# Shaping a minibinder against archemetzincin

The target is archemetzincin, a member of a zinc metalloprotease family, here from Bacteria candidate phyla.

Target sequence, possibly a single domain: MKYIYLKTIGLVKPTILENLVKSLDMLFPFQSKLIVDEENPLFAFEPKRDQYYAKKMIEKLAGELPLDCEKLVGITDVDLCTPVLTFVYGEAQLSGNVAVVSLNRLRQEFYYLPHNDALLVERLLKECIHELGHCYGLFHCNNSKCVMCFSNSIISIDNKKKNFCVGCKEFVDKTIRKENYA

Starting minibinder, 93 residues: MKLEEYLTKEGAEELADLYIELFEADPDEYDEIEEKIYAIVEKMGVDKEEFEEMKERGEIMEFLMALFNLLIEEMEEKGEDSEEYREFFEYIL

The two are predicted to dock like this:
């Protein structure tokens, strides 16, 4: 039996994690497990950018996978970047086992708006499913309502749905069968 | 300024290859590859400070879309294999 793991990287409010686990258990054919690691991710910090490299987090997580891991998503509250992009909401290994997602730019507070945990969880869920889609080998989708649509703004995230479109869903289901039942 | 208006075919290929390399690189290689990117962008007439301002404004995505679209279109018109560039475009962008 394999699990989708959610692992914190630094401090993350527990109620956010509980809601995320509950939602993922309803959307994938795997139960979720939570690992809490509150250590500050200084190993990924880039002082010149005042941000954290997502790939450094992914590489560290990939070296620490549980034996029963289907996929692992790191959840952090620090601001993520890549060498290519000035920021990302998350990053994943394409056709791999590991992704990372940041709460930082998903928060209303980032945009000087009132606090809203329900919205934060909704946004986090969309981003986690998006990165899991990449782990299962999906590229970005041209359908603006598909969770796999590229989103470089919070408005784009809010406009898309948490669901894969039909084509992306079929691809993911086929990949899950191949990796687990072939 | 639209940086894509300064692209030549040769400059576009060099730059696209460096961005793919940067994406695939180990983190300790990032600075070296970025310096090569800056050198090409400077040859295109955009100094490092101006390019950094574009990065801070979040304009790099439009640039990368234009860069990869240009190359993919030209390769496909010639019947060349564009798969590596299409994979990067569709995965990163």
């Amino acid at each position: 039996m394999k699990y989708i793991y959610l692992k914190t990287i630094g401090l993350v409010k527990p109620t956010i994690l509980e809601n995320l686990v509950k939602s993922l258990d309803m959307l994938f054919p795997f139960q979720s497990k939570l690992i809490v690691d509150e250590e500050n991710p200084l190993f990924a910090f880039e002082p010149k950018r005042d941000q954290y490299y997502a790939k450094k987090m992914i590489e560290k997580l990939a070296g620490e996978l549980p034996l029963d891991c289907e996929k692992l998503v790191g959840i952090t509250d620090v601001d993520l970047c890549t060498p290519v992009l000035t920021f990302v909401y998350g990053e994943a290994q394409l056709s791999g086992n590991v992704a990372v997602v940041s709460l930082n730019r998903l928060r209303q507070e980032f945009y000087y708006l009132p606090h809203n945990d329900a919205l934060l969880v909704e946004r986090l869920l969309k981003e986690c499913i998006h990165e899991l889609g990449h782990c299962y080998g999906l590229f970005h989708c041209n359908n603006s309502k598909c969770v796999m649509c590229f989103s470089n703004s919070i408005i784009s995230i809010d406009n898309k749905k948490k669901n894969f479109c039909v084509g992306c869903k079929e691809f993911v289901d086929k990949t899950i069968r191949k990796e687990n039942y072939a | 300024m639209k940086l894509e208006e300064y692209l030549t075919k040769e400059g576009a290929e060099e730059l696209a290859d460096l961005y793919i390399e940067l994406f695939e690189a180990d983190p300790d290689e990032y600075d070296e590859i970025e310096e090569k990117i800056y050198a090409i962008v400077e040859k295109m007439g955009v100094d490092k400070e101006e390019f950094e301002e574009m990065k801070e404004r979040g304009e790099i995505m439009e640039f990368l879309m234009a860069l990869f679209n240009l190359l993919i279109e030209e390769m496909e018109e010639k019947g060349e294999d564009s798969e590596e560039y299409r994979e990067f475009f569709e995965y990163i962008l």

The site consists mostly of loops. It includes the target's largely nonpolar T82–L85 stretch, a patch around Y53, K55 and K56, and a cluster formed by A92, L94, H134, F139 and H140.

All complexes here are models, so structures and binding outcomes alike are predicted rather than measured. Each mutant is made from and compared with the reference, the best design so far. Mutations always belong to the binder, and the residues they contact belong to the target.

## Helix 5 and the surface around H140

Q: Binder E90 lies against target F139, and its backbone hydrogen-bonds to H140. What does E90→G do?

A: It comes out ahead in the prediction and becomes the reference. Glycine gives up the F139 contact but bonds backbone to backbone with H140. Its flexibility may help the end of the helix settle there.

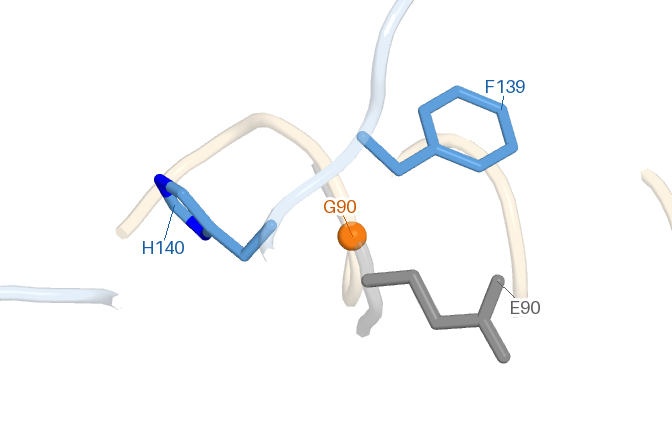
E90→G beside F139 and H140, with the old side chain gray, the new residue orange and target residues blue. Dashes in these pictures mark polar contacts in a single prediction; the text counts only contacts that most of the models share.

Q: Binder Y19 rests on V84, while Y91 touches A92, L94 and H134 and hydrogen-bonds to the A92 backbone. How does Y19→W + Y91→N fare?

A: The predicted effect is strongly negative, and the binder cannot be placed reliably. Tryptophan could be too large or asparagine too short, but their effects cannot be separated.

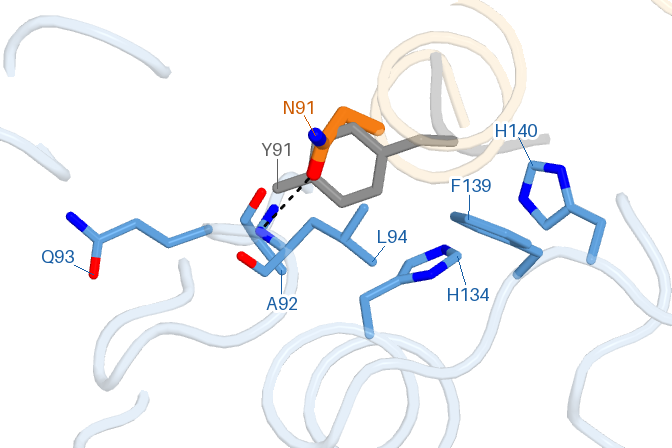
Y91→N among target A92, L94, H134 and F139.

Q: Binder M61 contacts L85 and F150. With Y91 still bonded to A92, what follows from M61→I + Y91→H?

A: The modelled interface improves greatly, and both mutations are kept. Isoleucine retains methionine's partners, and histidine keeps the A92 bond and the L94 and H134 contacts. Binder F23 also gains T82, and P27 gains Y53. A smaller polar ring may fit more easily, though either mutation could contribute.

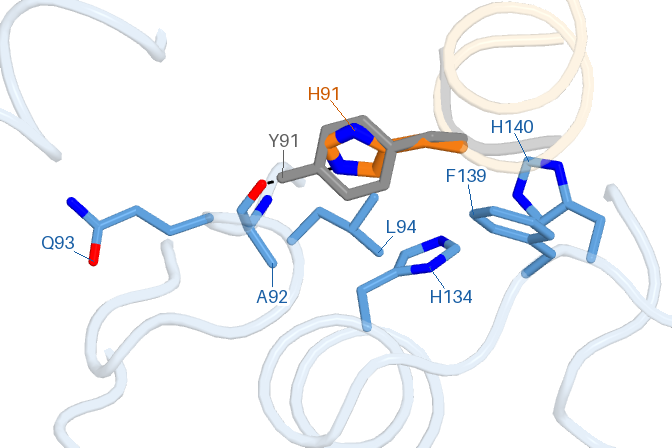
Y91→H among target A92, L94, H134 and F139.

Q: Binder F88 leans on V84, and H91 now supplies the bond to A92. What about F88→Y + H91→D?

A: This mutant falls far behind in the prediction, with no dependable bound arrangement. Burying aspartate's charge near L94 could be costly, as could pressing a hydroxyl against V84.

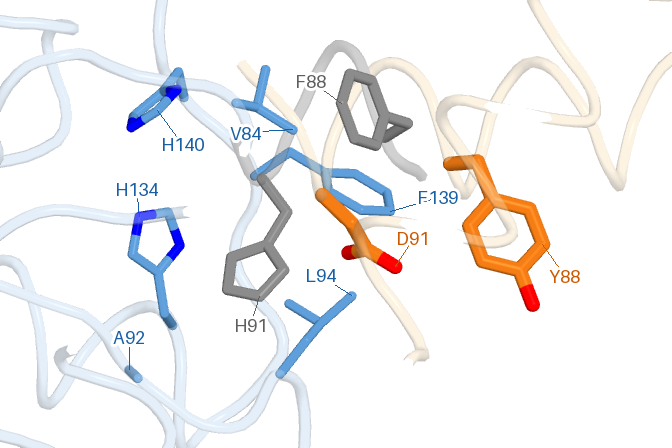
F88→Y + H91→D with target V84, A92, L94 and H134.

Q: Binder G90 meets H140 through its backbone. What happens with G90→K?

A: The modelled interface deteriorates sharply. The H140 bonding survives, and both K90 and H91 now touch F139, while binder P27 loses Y53. Since glutamate and lysine both trail glycine, the difficulty probably lies in having a long side chain here, whatever its charge.

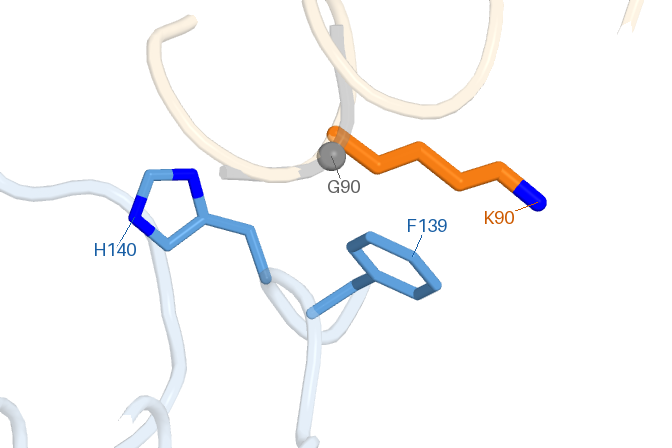
G90→K beside target F139 and H140.

## Around the P83–V84 loop

Q: Binder L22 covers P83 and V84, and E87 lies along L94 and F139. Where does L22→W + E87→G land?

A: Far behind in the prediction. Tryptophan reaches the same partners as leucine, glycine only grazes F139, and binder P27 loses Y53. Crowding at position 22, or lost packing and helix stability at 87, could be responsible.

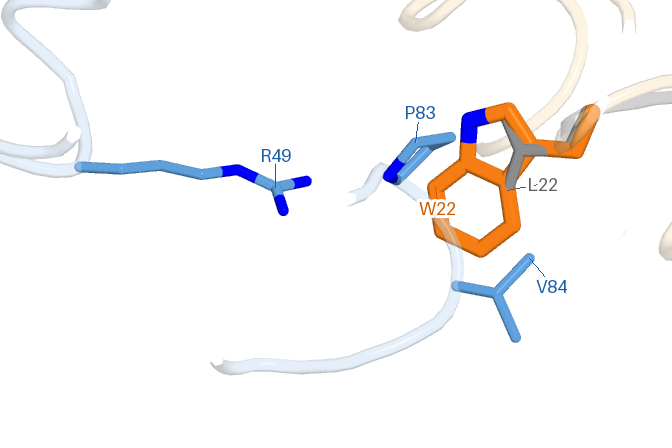
L22→W near target R49, P83 and V84.

Q: Binder L64 only brushes V84. What does L64→F bring?

A: A large negative predicted effect. The new ring settles on V84 and binder L93 gains L85, but F88 loses V84. The added bulk may disturb how the binder's helices fit together.

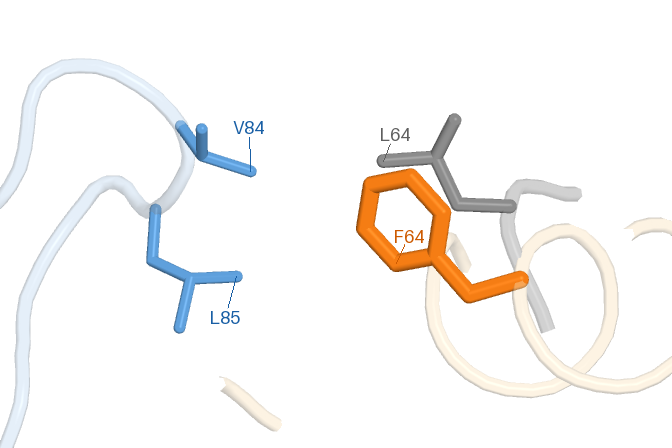
L64→F beside target V84 and L85.

Q: Binder E34 makes marginal contact with P83. Does E34→D matter?

A: The prediction is essentially level, so the reference stays. The shorter acid has no lasting target contact, suggesting that the original one contributes little.

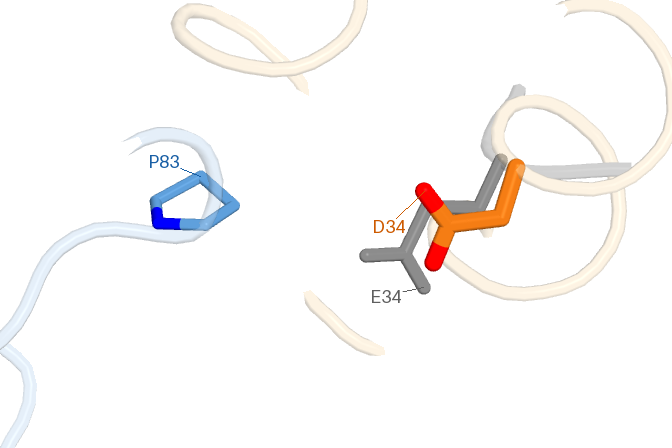
E34→D near target P83.

## The K55–K56 patch

Q: Binder E24 hydrogen-bonds through its backbone to K55. How does E24→N compare?

A: The predicted effect is neutral, and E24 is retained. Asparagine makes the same bond, as expected for an interaction that uses the main chain.

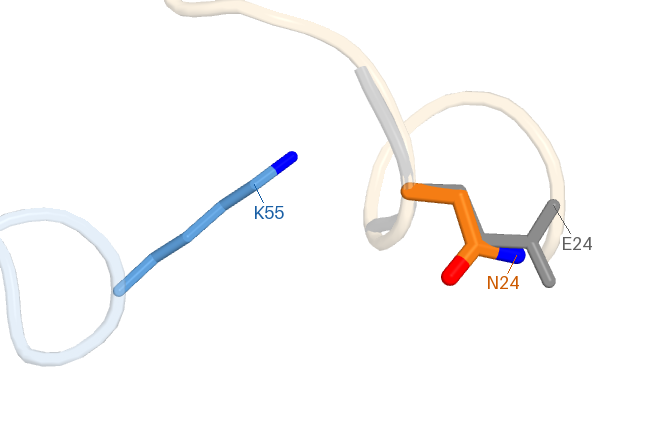
E24→N beside target K55.

Q: Binder P27 sits against Y53 and K56, while L71 has no regular target partner. What comes of P27→E + L71→G?

A: The predicted effect is positive, and both enter the reference. E27 keeps Y53 and forms a salt bridge with K56, while G71 stays off the interface. The bridge plausibly outweighs repulsion from nearby target E46 and the loss of binder F23's contact with E91 and F88's with V84, although neither mutation is tested alone.

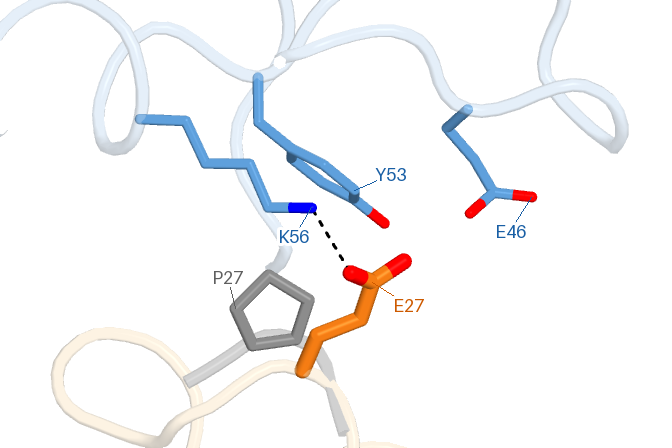
P27→E with target E46, Y53 and K56.

## Contacts along helices 1, 4 and 5

Q: Binder M65 rests on F150, and I92 skims L85, H140 and F150. What is the effect of M65→I + I92→L?

A: The modelled interface deteriorates greatly. I65 loses F150, and L92 only brushes L85, E91 and H140, though binder L93 gains a backbone bond to H140. Both replacements remain hydrophobic, so side-chain shape is the likely issue.

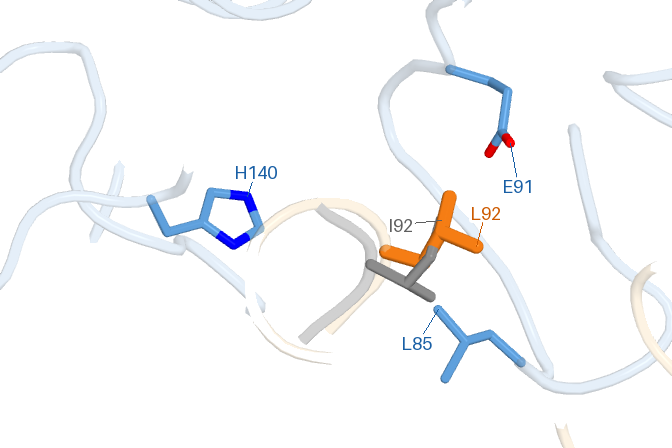
I92→L near target L85, E91 and H140.

Q: Binder F23 presses on T82 and V84, whereas the binder's loop residue S82 makes no persistent contact. How does F23→H + S82→T do?

A: It comes out behind in the prediction. H23 only grazes K55, P83, V84 and E91. Binder E24 loses its K55 bond, I61 trades F150 for V84, and L93 gains L85 and F150. A polar ring may suit this loop less well, but threonine could also drive the rearrangement.

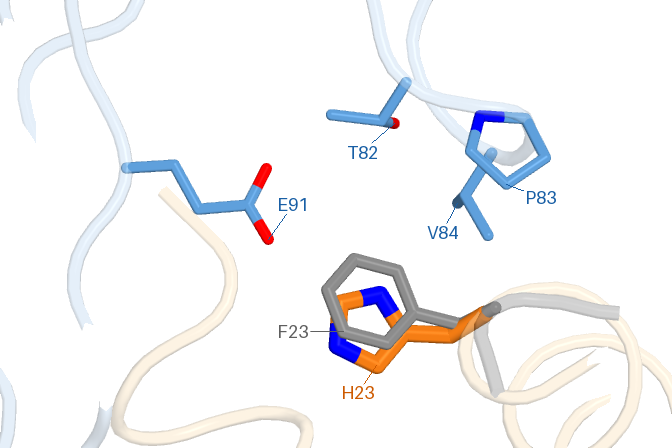
F23→H with target T82, P83, V84 and E91.

Q: Binder D47 has no consistent target contact, and H91 engages A92, L94 and H134. What happens with D47→S + H91→Y?

A: The predicted effect is negative. Tyrosine keeps the hydrogen bond and adds packing against A92 and F139, so more contact need not mean a better fit. This agrees with a preference for compact histidine, though D47→S may contribute.

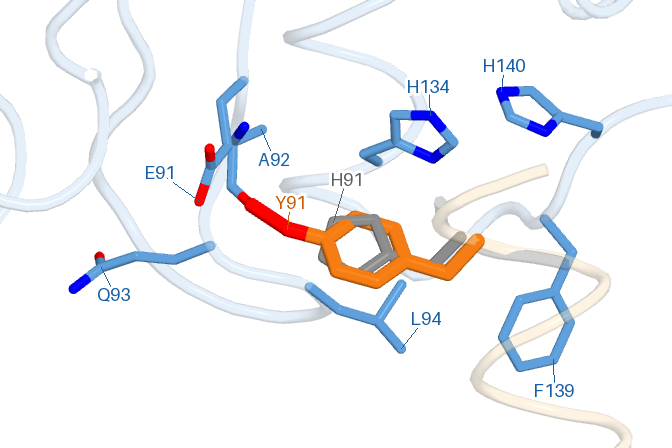
H91→Y among target A92, L94, H134 and F139.

Q: Starting from those same H91 contacts, what does H91→L do alone?

A: The modelled interface deteriorates. Leucine still touches L94 and H134, and binder F23 regains target E91, but the A92 bond disappears. Histidine's ability to hydrogen-bond therefore seems to matter.

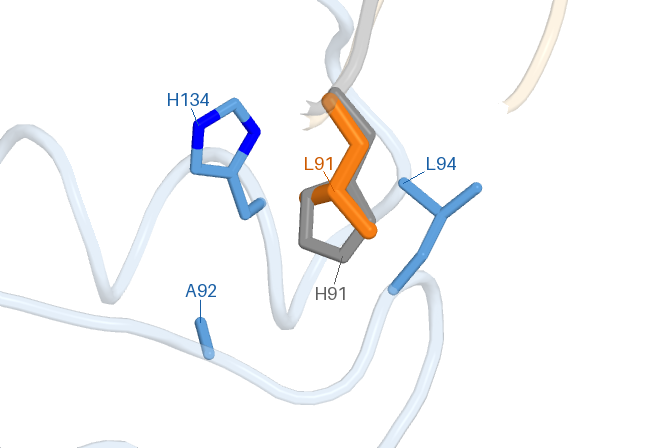
H91→L with target A92, L94 and H134.

Q: Binder F23 contacts T82 and V84, and M65 contacts F150. What should we expect from F23→H + M65→I?

A: The prediction hardly moves, and the reference stands. H23 makes only glancing contacts and I65 leaves F150, so the contacts do not explain this tolerance. It casts suspicion on their earlier partners, S82→T and I92→L, or on those particular combinations.

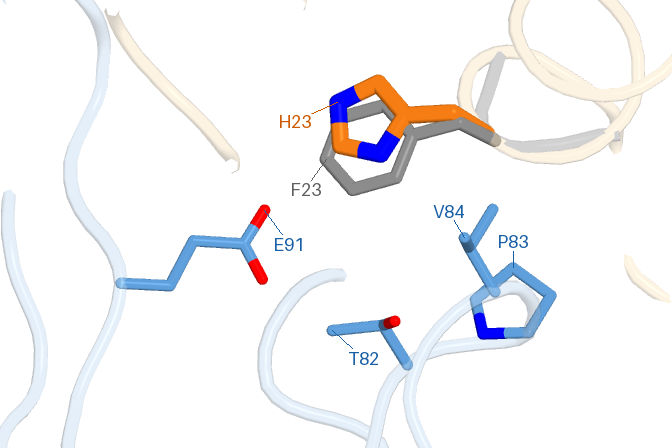
F23→H beside target T82, P83, V84 and E91.

Q: Binder A25 bonds through its backbone to K55, and F88 now lacks a stable target partner. How does A25→L + F88→Y turn out?

A: It comes out far behind in the prediction, and the binder's placement becomes uncertain. Both mutants containing Y88 behave this way, hinting that its hydroxyl is poorly accommodated, but neither isolates it.

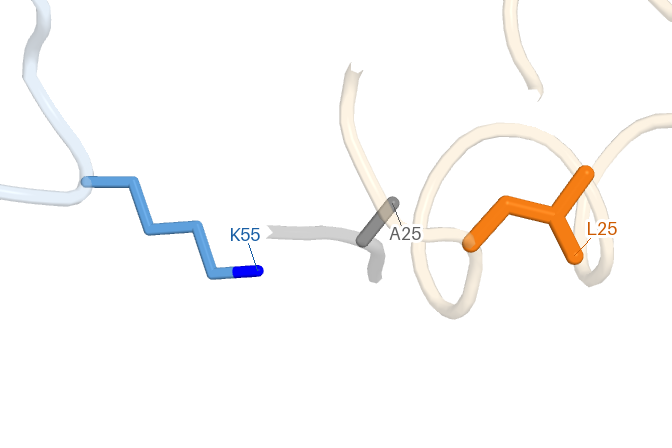
A25→L near target K55.

Q: Binder E87 lies on F139, and G90 bonds to the H140 backbone. What results from E87→W + G90→Q?

A: The predicted effect is strongly negative. Both new residues touch F139, and W87 reaches L94. Q90 still bonds to H140, but no longer to its backbone. Binder H91 loses its A92 bond, F23 loses T82 and M65 loses F150. Bulk near F139 may lever the binder out of position.

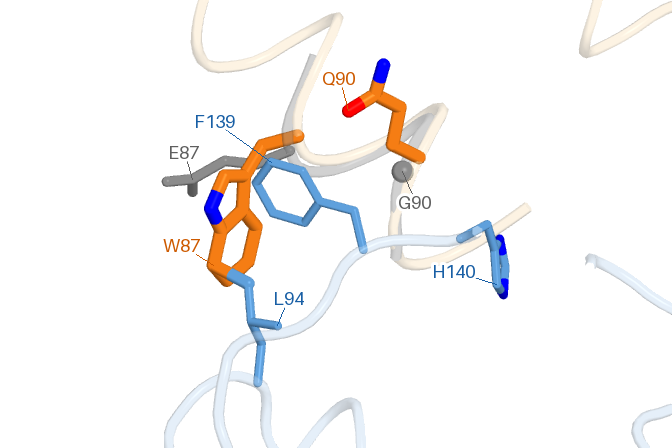
E87→W + G90→Q with target L94, F139 and H140.

Q: Binder E24 has its backbone bond to K55, and I92 lightly touches L85, H140 and F150. What about E24→Q + I92→L?

A: This mutant falls behind in the prediction. Q24 merely brushes K55 and L92 only skims L85, although binder L93 gains a backbone bond to H140. Both mutants containing L92 lose ground, suggesting that isoleucine's branching helps, though the lost K55 bond may also count.

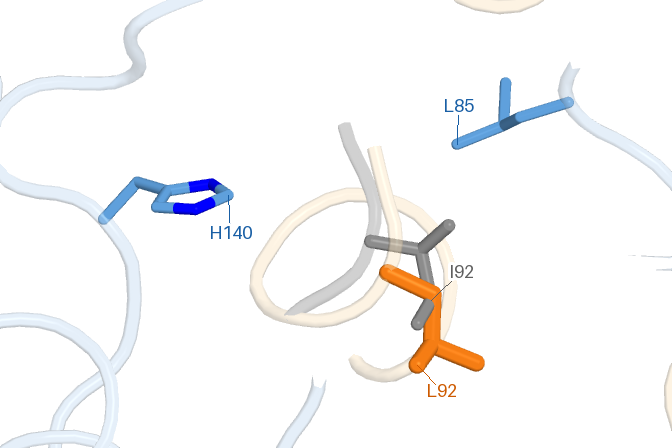
I92→L beside target L85 and H140.

## The whole interface

The best design carries P27→E + M61→I + L71→G + E90→G + Y91→H and comes out far ahead of the start in the prediction, with a confidently modelled interface.

Its sequence: MKLEEYLTKEGAEELADLYIELFEADEDEYDEIEEKIYAIVEKMGVDKEEFEEMKERGEIIEFLMALFNLGIEEMEEKGEDSEEYREFFGHIL

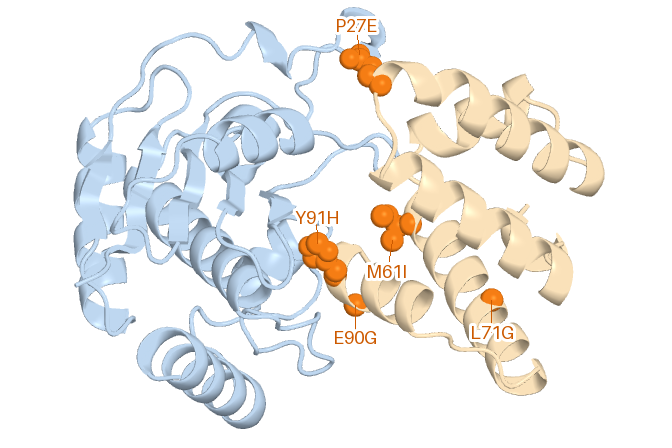
The final complex, with the target pale blue, the binder pale orange and side chains that differ from the start as orange spheres.

On binder helix 5, the predictions favor glycine at 90, whose backbone meets target H140, and histidine at 91, which combines packing against L94 and H134 with a bond to A92. Nearby, E87 covers F139.

Elsewhere, the favored design lays hydrophobic and aromatic side chains at 19, 22, 23 and 30 over the target's T82–V84 stretch, and I61 and M65 against F150, with some latitude at 23 and 65. The backbone at 24 and 25 engages K55, and an acid at 27 appears to suit K56.

The predictions argue against long side chains at 90, leucine at 91 and phenylalanine at 64. Less certainly, since the evidence comes from paired mutations, they also discourage tyrosine at 88, leucine at 92, and asparagine, aspartate or tyrosine at 91.